The target was a DUF4145 domain-containing protein from Streptomyces.

Target sequence: VGYRSVVERIAKEKGAVGNSLYSKITSLGEQGVPGNIVDAFHEARVVGNDSVHDGLAYSREEIADIAELIGEAIFVLYVQPAERARMAAARAARRLAANASS

Starting binder: SDLSDEEREERRRRATELFERAVRAGRRAARRGGLISEEDLEEIIERHRRRLDAFMRAGIVSGSAIIELQLEFVRAVYEPSDEERERRARR

Computed backbone of the complex, before any changes:
Amino acid sequence: VGYRSVVERIAKEKGAVGNSLYSKITSLGEQGVPGNIVDAFHEARVVGNDSVHDGLAYSREEIADIAELIGEAIFVLYVQPAERARMAAARAARRLAANASS
Amino acid sequence: SDLSDEEREERRRRATELFERAVRAGRRAARRGGLISEEDLEEIIERHRRRLDAFMRAGIVSGSAIIELQLEFVRAVYEPSDEERERRARR
Repeated sequence: VGYRSVVERIAKEKGAVGNSLYSKITSLGEQGVPGNIVDAFHEARVVGNDSVHDGLAYSREEIADIAELIGEAIFVLYVQPAERARMAAARAARRLAANASS
Repeated sequence: SDLSDEEREERRRRATELFERAVRAGRRAARRGGLISEEDLEEIIERHRRRLDAFMRAGIVSGSAIIELQLEFVRAVYEPSDEERERRARR
């Protein structure tokens, strides 16, 4: 299983909609996922896996670049939202503490 | 069909770098608090590092396998499944 499977799993977990992986990735952009990540997911969809055996146009370096972009997407889609939620919770806690003190 | 020793070493280096980036992010999260304890994080790191080491011993250096490992690590830290939550509770 290759890049396509990883991207489809991420898209499903992040609420993508559509009858195809193409439409699912497009829907992530409509939900606000940055365009460079959407583009990287489309490249991963086309490549399918990290093999160059079949005469694909992609070099090993280009396939490694796709992996780096998917790695960044994981941070944007999983790490950044969790950190935003943590910061929001911390702000709310500070407001409650301030209201409770004299 | 077969990778040279140099190509295998480069893929190992890239795989290690991707995993360690995720580890550094997790450690920052643990230090900030509110998402995961340092103890829970270190268990997750050790579990996933063992998997990375097993991949390297088996010669598994594909980018997709390494990205899947990174995803599983990041999910365990930032969006834990019920299974992961139960694992932490048993400790």

All structures and outcomes described here are a model's predictions, unverified by experiment.

## Variant 1

The binder's first replacements were glutamate 7 to isoleucine, arginine 21 to glutamine and glutamine 70 to glycine. This form was predicted to perform worse than the starting design, which remained the baseline. Salt bridges to target Arg60 and Glu72 disappeared, along with packing against target Ile74 and most of that against Phe75. Glycine may also have loosened the binder's third helix.

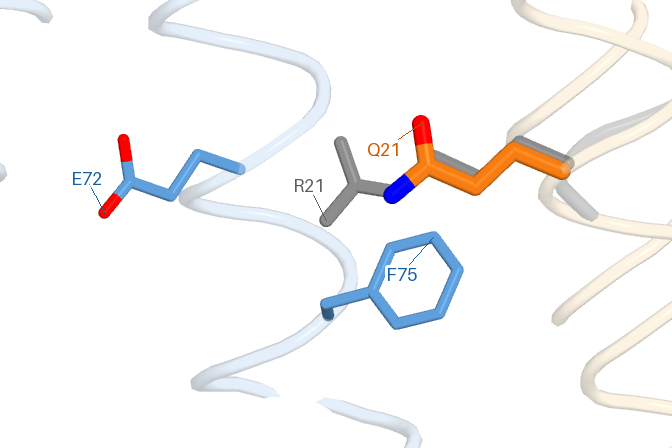
Arginine 21 to glutamine beside target Glu72 and Phe75, with the old side chain gray, the new one orange and target residues blue. These views use one predicted model apiece and draw its polar contacts as dashes; a bond that most other predictions lack is treated as absent in the text.

## Variant 2

With isoleucine 67 to valine, glutamine 70 to leucine and arginine 75 to phenylalanine, the target was expected to be held far more weakly. The binder could not be placed reliably, so only the old contacts offer clues. Phenylalanine cannot make arginine's salt bridge to target Glu13, and valine offers less surface to target Ala67 and Ile70.

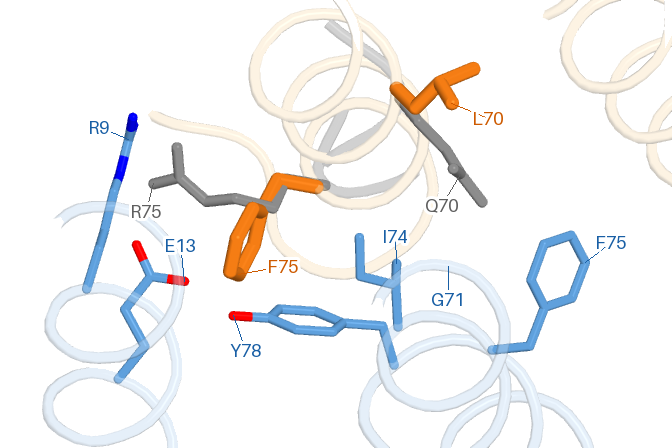
Arginine 75 to phenylalanine and glutamine 70 to leucine, overlaid on the baseline pose near target Glu13, Ile74 and Tyr78.

## Variant 3

Changing isoleucine 67 to leucine, arginine 75 to lysine and tyrosine 78 to phenylalanine gave a stronger predicted binder, and all three entered the baseline. Binder Leu67 still packed against target Ala67 and Ile70, and now reached Tyr3. Lys75 preserved the salt bridge to target Glu13, while Phe78 stayed against target Val79 and Ala82. Leucine branches farther from the backbone than isoleucine and may have fitted better, although its contribution was not isolated.

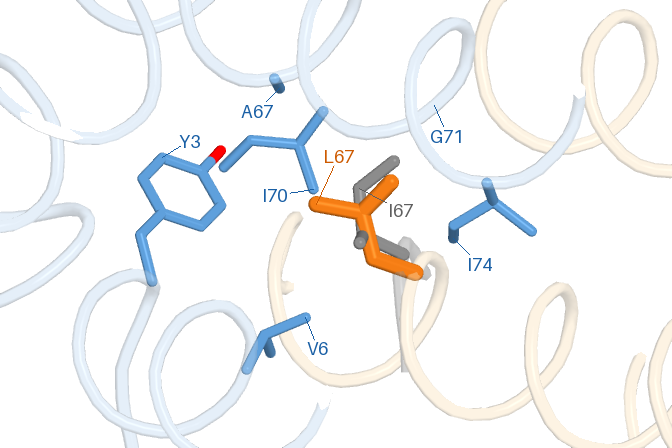
Isoleucine 67 to leucine among target Tyr3, Ala67 and Ile70.

## Variant 4

The form carrying glutamate 7 to aspartate, glycine 63 to methionine and valine 74 to alanine performed on a par with the baseline in the predictions, and was not kept. Binder Asp7 retained the salt bridge to target Arg60. Met63 traded a backbone hydrogen bond with target Asp50 for packing against Tyr3 and Ala67. That may have offset the small alanine's poor reach toward target Ile74, Tyr78 and Val79.

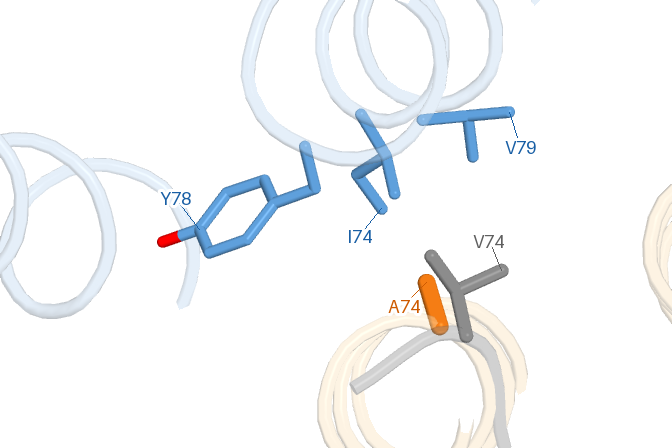
Valine 74 to alanine opposite target Ile74, Tyr78 and Val79.

## Variant 5

Adopting arginine 21 to tryptophan, leucine 67 to serine and phenylalanine 78 to valine would have greatly weakened the predicted hold on the target. Small, polar Ser67 only grazed the hydrophobic patch that leucine had covered, a plausible cause. Binder Val78 also lost contact with target Val79, and Trp21 lay against target Gly71 and Phe75 without the salt bridge to Glu72.

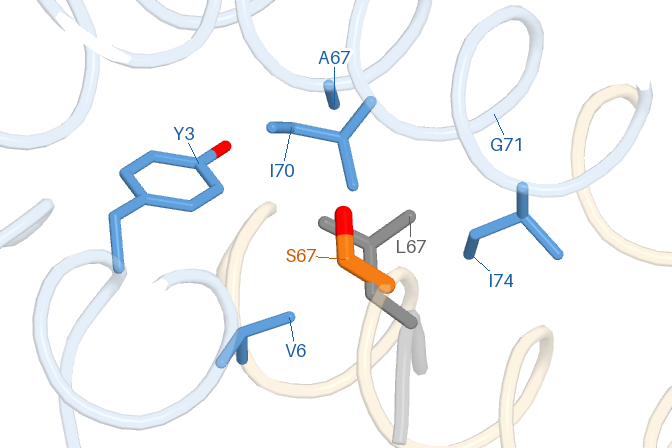
Leucine 67 to serine near target Tyr3, Ala67 and Ile70.

## Variant 6

Switching glycine 63 to glutamine, serine 64 to alanine and leucine 71 to glutamate left a far weaker predicted binder. No trustworthy bound arrangement emerged. Binder Leu71 had rested against target Arg9, Ile74 and Tyr78, and burying a carboxylate there was probably costly despite the nearby arginine. The other replacements altered residues that had hydrogen-bonded to target Asp50.

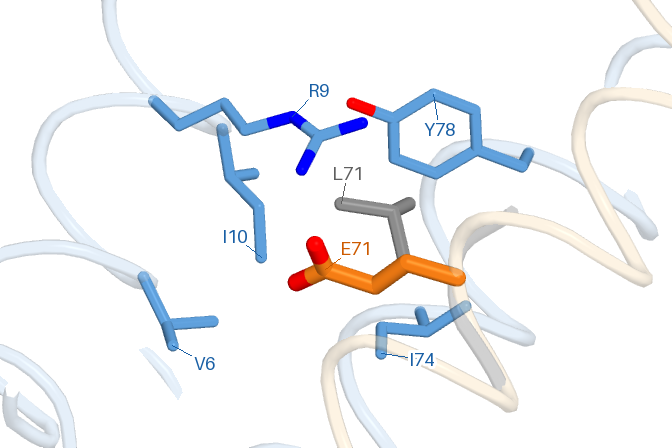
Leucine 71 to glutamate, overlaid on the baseline pose near target Arg9, Ile74 and Tyr78.

## Variant 7

Against the target, the form with arginine 14 to isoleucine, valine 77 to arginine and phenylalanine 78 to tyrosine was computed to perform far worse than the baseline. Its placement was uncertain, and the earlier contacts explain little. Binder Arg14 had only brushed target Ala64 and Glu68, Val77 had no consistent partner, and tyrosine had already occupied position 78 in the starting design.

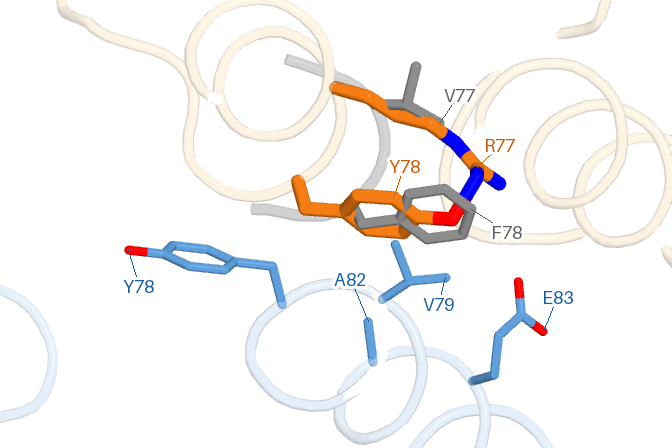
Phenylalanine 78 to tyrosine and valine 77 to arginine, with target Tyr78, Val79, Ala82 and Glu83.

## Variant 8

Had arginine 21 to phenylalanine, alanine 22 to arginine and lysine 75 to glutamine been adopted, the expected grip would have been much weaker. Binder Phe21 lost both target Glu72 and Phe75. Gln75 hydrogen-bonded to target Arg9 and Glu13 but, being neutral, gave up the salt bridge. Arg22 reached target Gly71 and the backbone of target Glu68, apparently too little compensation.

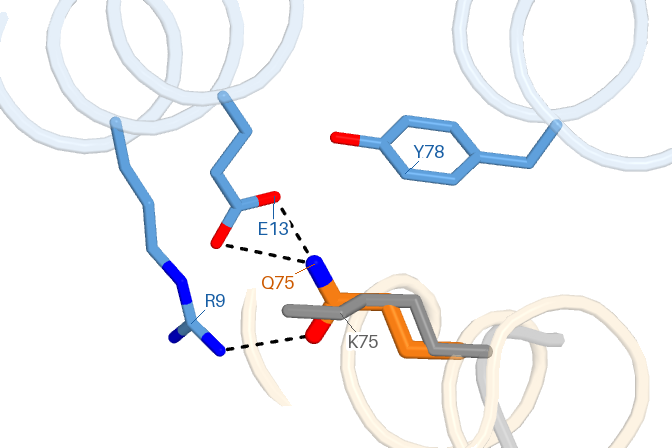
Lysine 75 to glutamine beside target Arg9, Glu13 and Tyr78.

## Variant 9

After glycine 63 to arginine, glutamate 68 to phenylalanine and glutamine 70 to threonine, the binder ended up far weaker in the model. It shifted on the target. Arg63 met target Ala67 instead of bonding to Asp50, Phe68 touched target Val1 and Val6, and Thr70 let go of target Ile74. A long, charged side chain in glycine's place may have contributed to the shift.

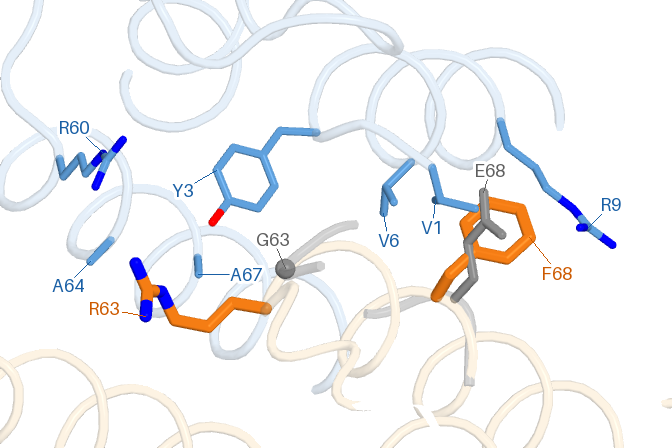
Glycine 63 to arginine and glutamate 68 to phenylalanine, with target Val1, Val6 and Ala67.

## Variant 10

The combination of glutamate 7 to glutamine, leucine 35 to methionine and leucine 67 to phenylalanine was predicted to perform about as well as the baseline, which stayed unchanged. Binder Phe67 kept leucine's partners and added target Val6 and Gly71, suggesting room for a nonpolar ring. Met35 added target Ala82, while Gln7 lost the salt bridge to target Arg60. Gains and losses may have cancelled.

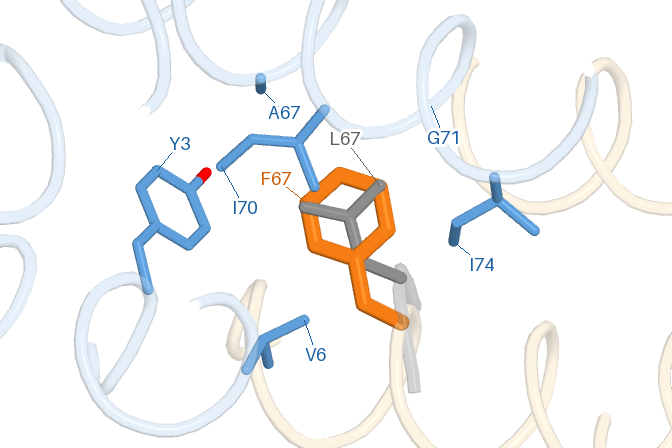
Leucine 67 to phenylalanine among target Tyr3, Val6, Ala67, Ile70 and Gly71.

## Variant 11

With arginine 32 to lysine, leucine 67 to tyrosine and leucine 71 to phenylalanine, the modelled hold on the target became much looser. Binder Lys32 lacked the salt bridge to target Glu83. Tyr67 hydrogen-bonded to the backbone of target Ala67 but lost Ile70, so its hydroxyl may have drawn the ring out of position. Phe71 added target Ile10, yet binder Val74 parted from target Val79, perhaps through crowding.

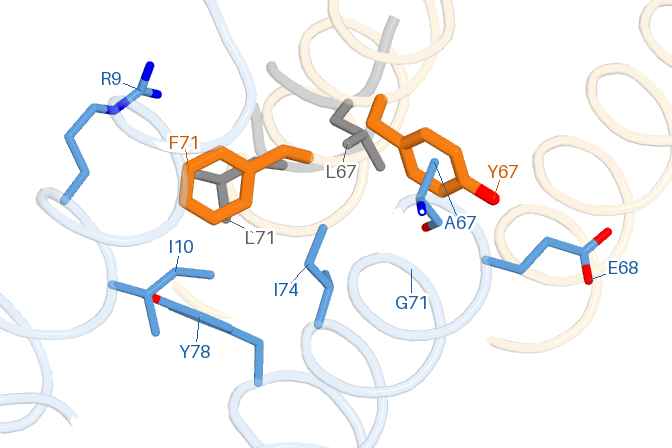
Leucine 67 to tyrosine and leucine 71 to phenylalanine, with target Ile10, Ala67 and Ile74.

## Variant 12

Changing arginine 21 to leucine, alanine 29 to arginine and leucine 67 to glutamate produced a much weaker predicted binder. Glu67 still touched target Tyr3 and Ile70, but a charge probably suited that hydrophobic surface poorly. Binder Leu21 kept target Phe75 without the salt bridge to Glu72. Arg29 made only glancing contacts, and nearby Arg32 lost its pairing with target Glu83.

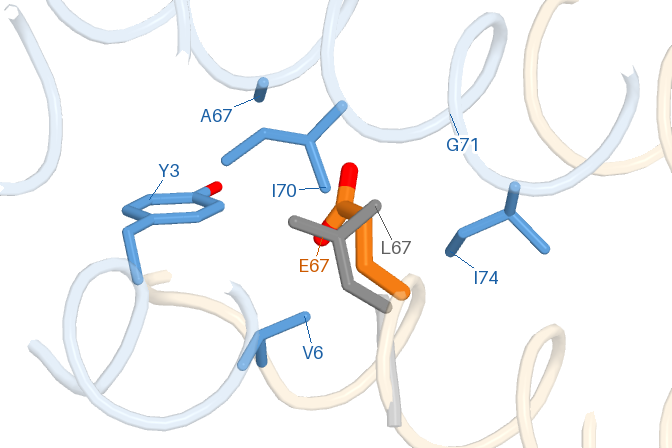
Leucine 67 to glutamate near target Tyr3, Ala67 and Ile70.

## Variant 13

The form bearing leucine 71 to phenylalanine, phenylalanine 78 to arginine and glutamate 79 to arginine was predicted to perform far below the baseline. The model found no convincing complex. Binder Glu79 had paired with target Lys14, so reversing its charge likely turned attraction into repulsion. Arg78 also brought a charge where a ring had covered target Val79 and Ala82.

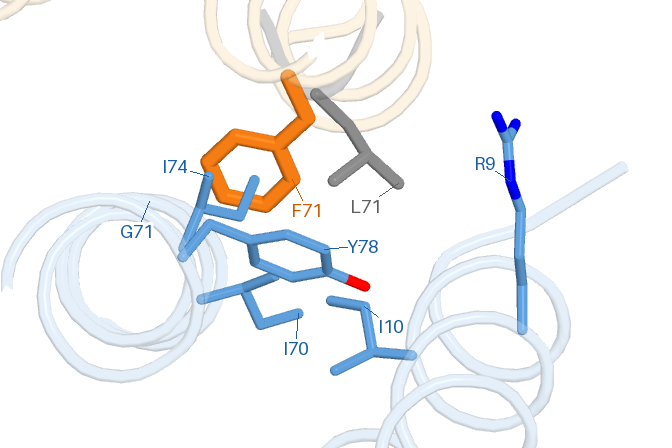
Leucine 71 to phenylalanine, overlaid on the baseline pose near target Arg9, Ile10, Ile74 and Tyr78.

## Variant 14

With aspartate 2 to proline, leucine 18 to methionine and alanine 29 to serine, the target was expected to be held more tightly, and this variant became the baseline. Binder Ser29 hydrogen-bonded to target Glu83, which alanine had scarcely reached. Arg32 exchanged its salt bridge with that glutamate for a backbone hydrogen bond to target Arg86. Pro2 and Met18 only skimmed target Arg60 and Gly71, respectively. The serine offers the most visible explanation, but it was never tried alone.

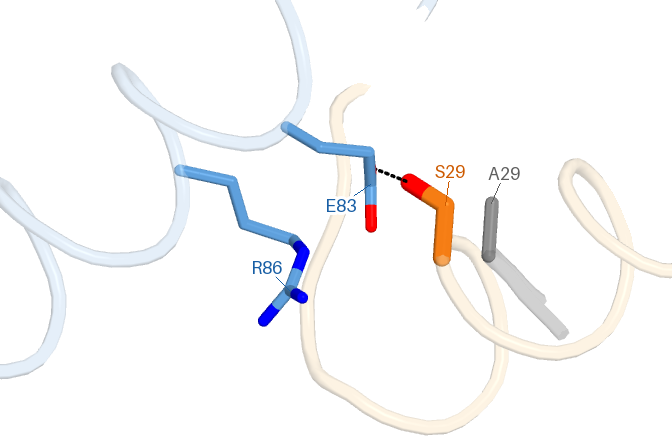
Alanine 29 to serine beside target Glu83 and Arg86.

## Variant 15

Switching glutamate 7 to phenylalanine, serine 64 to aspartate and glutamate 68 to phenylalanine left predicted binding much like that of the baseline, which was retained. Salt bridges to target Arg60 and Arg9 vanished, as did hydrogen bonds to target Asp50. Packing may have compensated: binder Phe7 leaned on target Arg60, Asp64 on Val1, Gly2 and Tyr3, and Phe68 on Ser5, Val6 and Arg9.

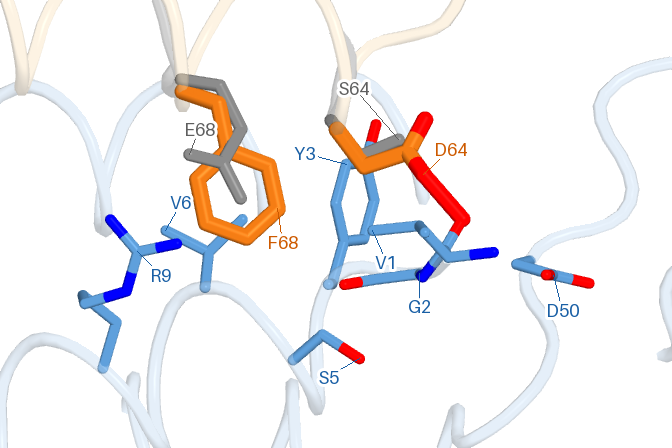
Serine 64 to aspartate and glutamate 68 to phenylalanine, with target Tyr3, Val6, Arg9 and Asp50.

## Variant 16

The form with serine 1 to leucine, arginine 21 to lysine and alanine 22 to glycine was computed to perform about level with the baseline, and was set aside. Binder Leu1 still hydrogen-bonded to target Arg60, using its backbone, and Gly22 brushed target Phe75 as alanine had. Lys21 kept its packing against Phe75 but lost the salt bridge to target Glu72, suggesting that this bridge was dispensable.

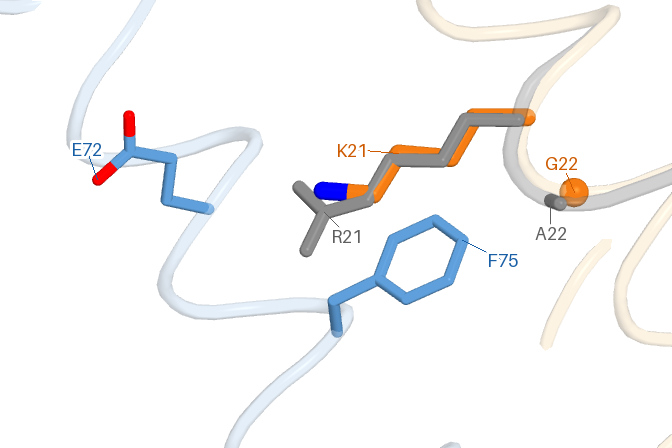
Arginine 21 to lysine and alanine 22 to glycine beside target Glu72 and Phe75.

## What the target wants

The best design was variant 14, which included the replacements of variant 3 and was predicted to bind far better than the start.

Final binder: SPLSDEEREERRRRATEMFERAVRAGRRSARRGGLISEEDLEEIIERHRRRLDAFMRAGIVSGSAILELQLEFVKAVFEPSDEERERRARR

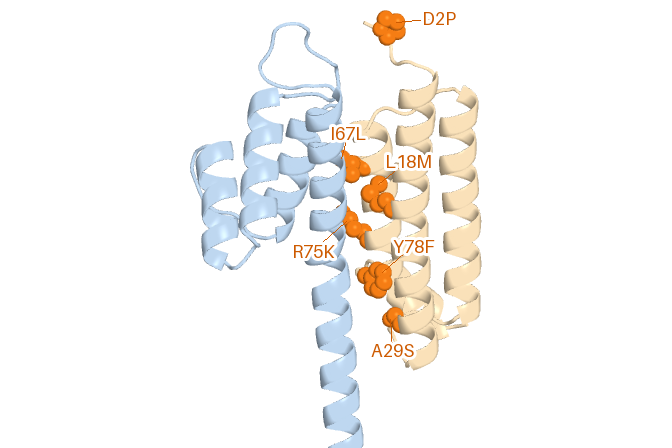
The final complex, with the target pale blue, the binder pale orange and side chains that differ from the start as orange spheres.

The predictions favored a hydrophobic stripe along the binder's third helix. Leu67 covered target Tyr3, Ala67 and Ile70, Leu71 and Val74 met target Ile74 and Tyr78, and Phe78 lay against target Val79 and Ala82. Phenylalanine at 67 and alanine at 74 appeared tolerable.

Around this stripe, they favored complementary polar residues: a positive side chain at binder position 75 for target Glu13, a negative one at 79 for target Lys14, and serine at 29 for target Glu83. A long, positive side chain at 21 suited the surface around target Phe75. In the final design, binder Arg14 also paired with target Asp65 and Glu68. Salt bridges from binder positions 7 and 68, and hydrogen bonds to target Asp50, seemed exchangeable.

Because replacements always came in threes, the warnings are inferences. The predictions argued against small, polar or charged residues at binder position 67, glutamate or phenylalanine at 71, and valine or arginine at 78. They also disfavored replacing Gln70, removing the positive charge at 21 or 75, and reversing the charge at 79.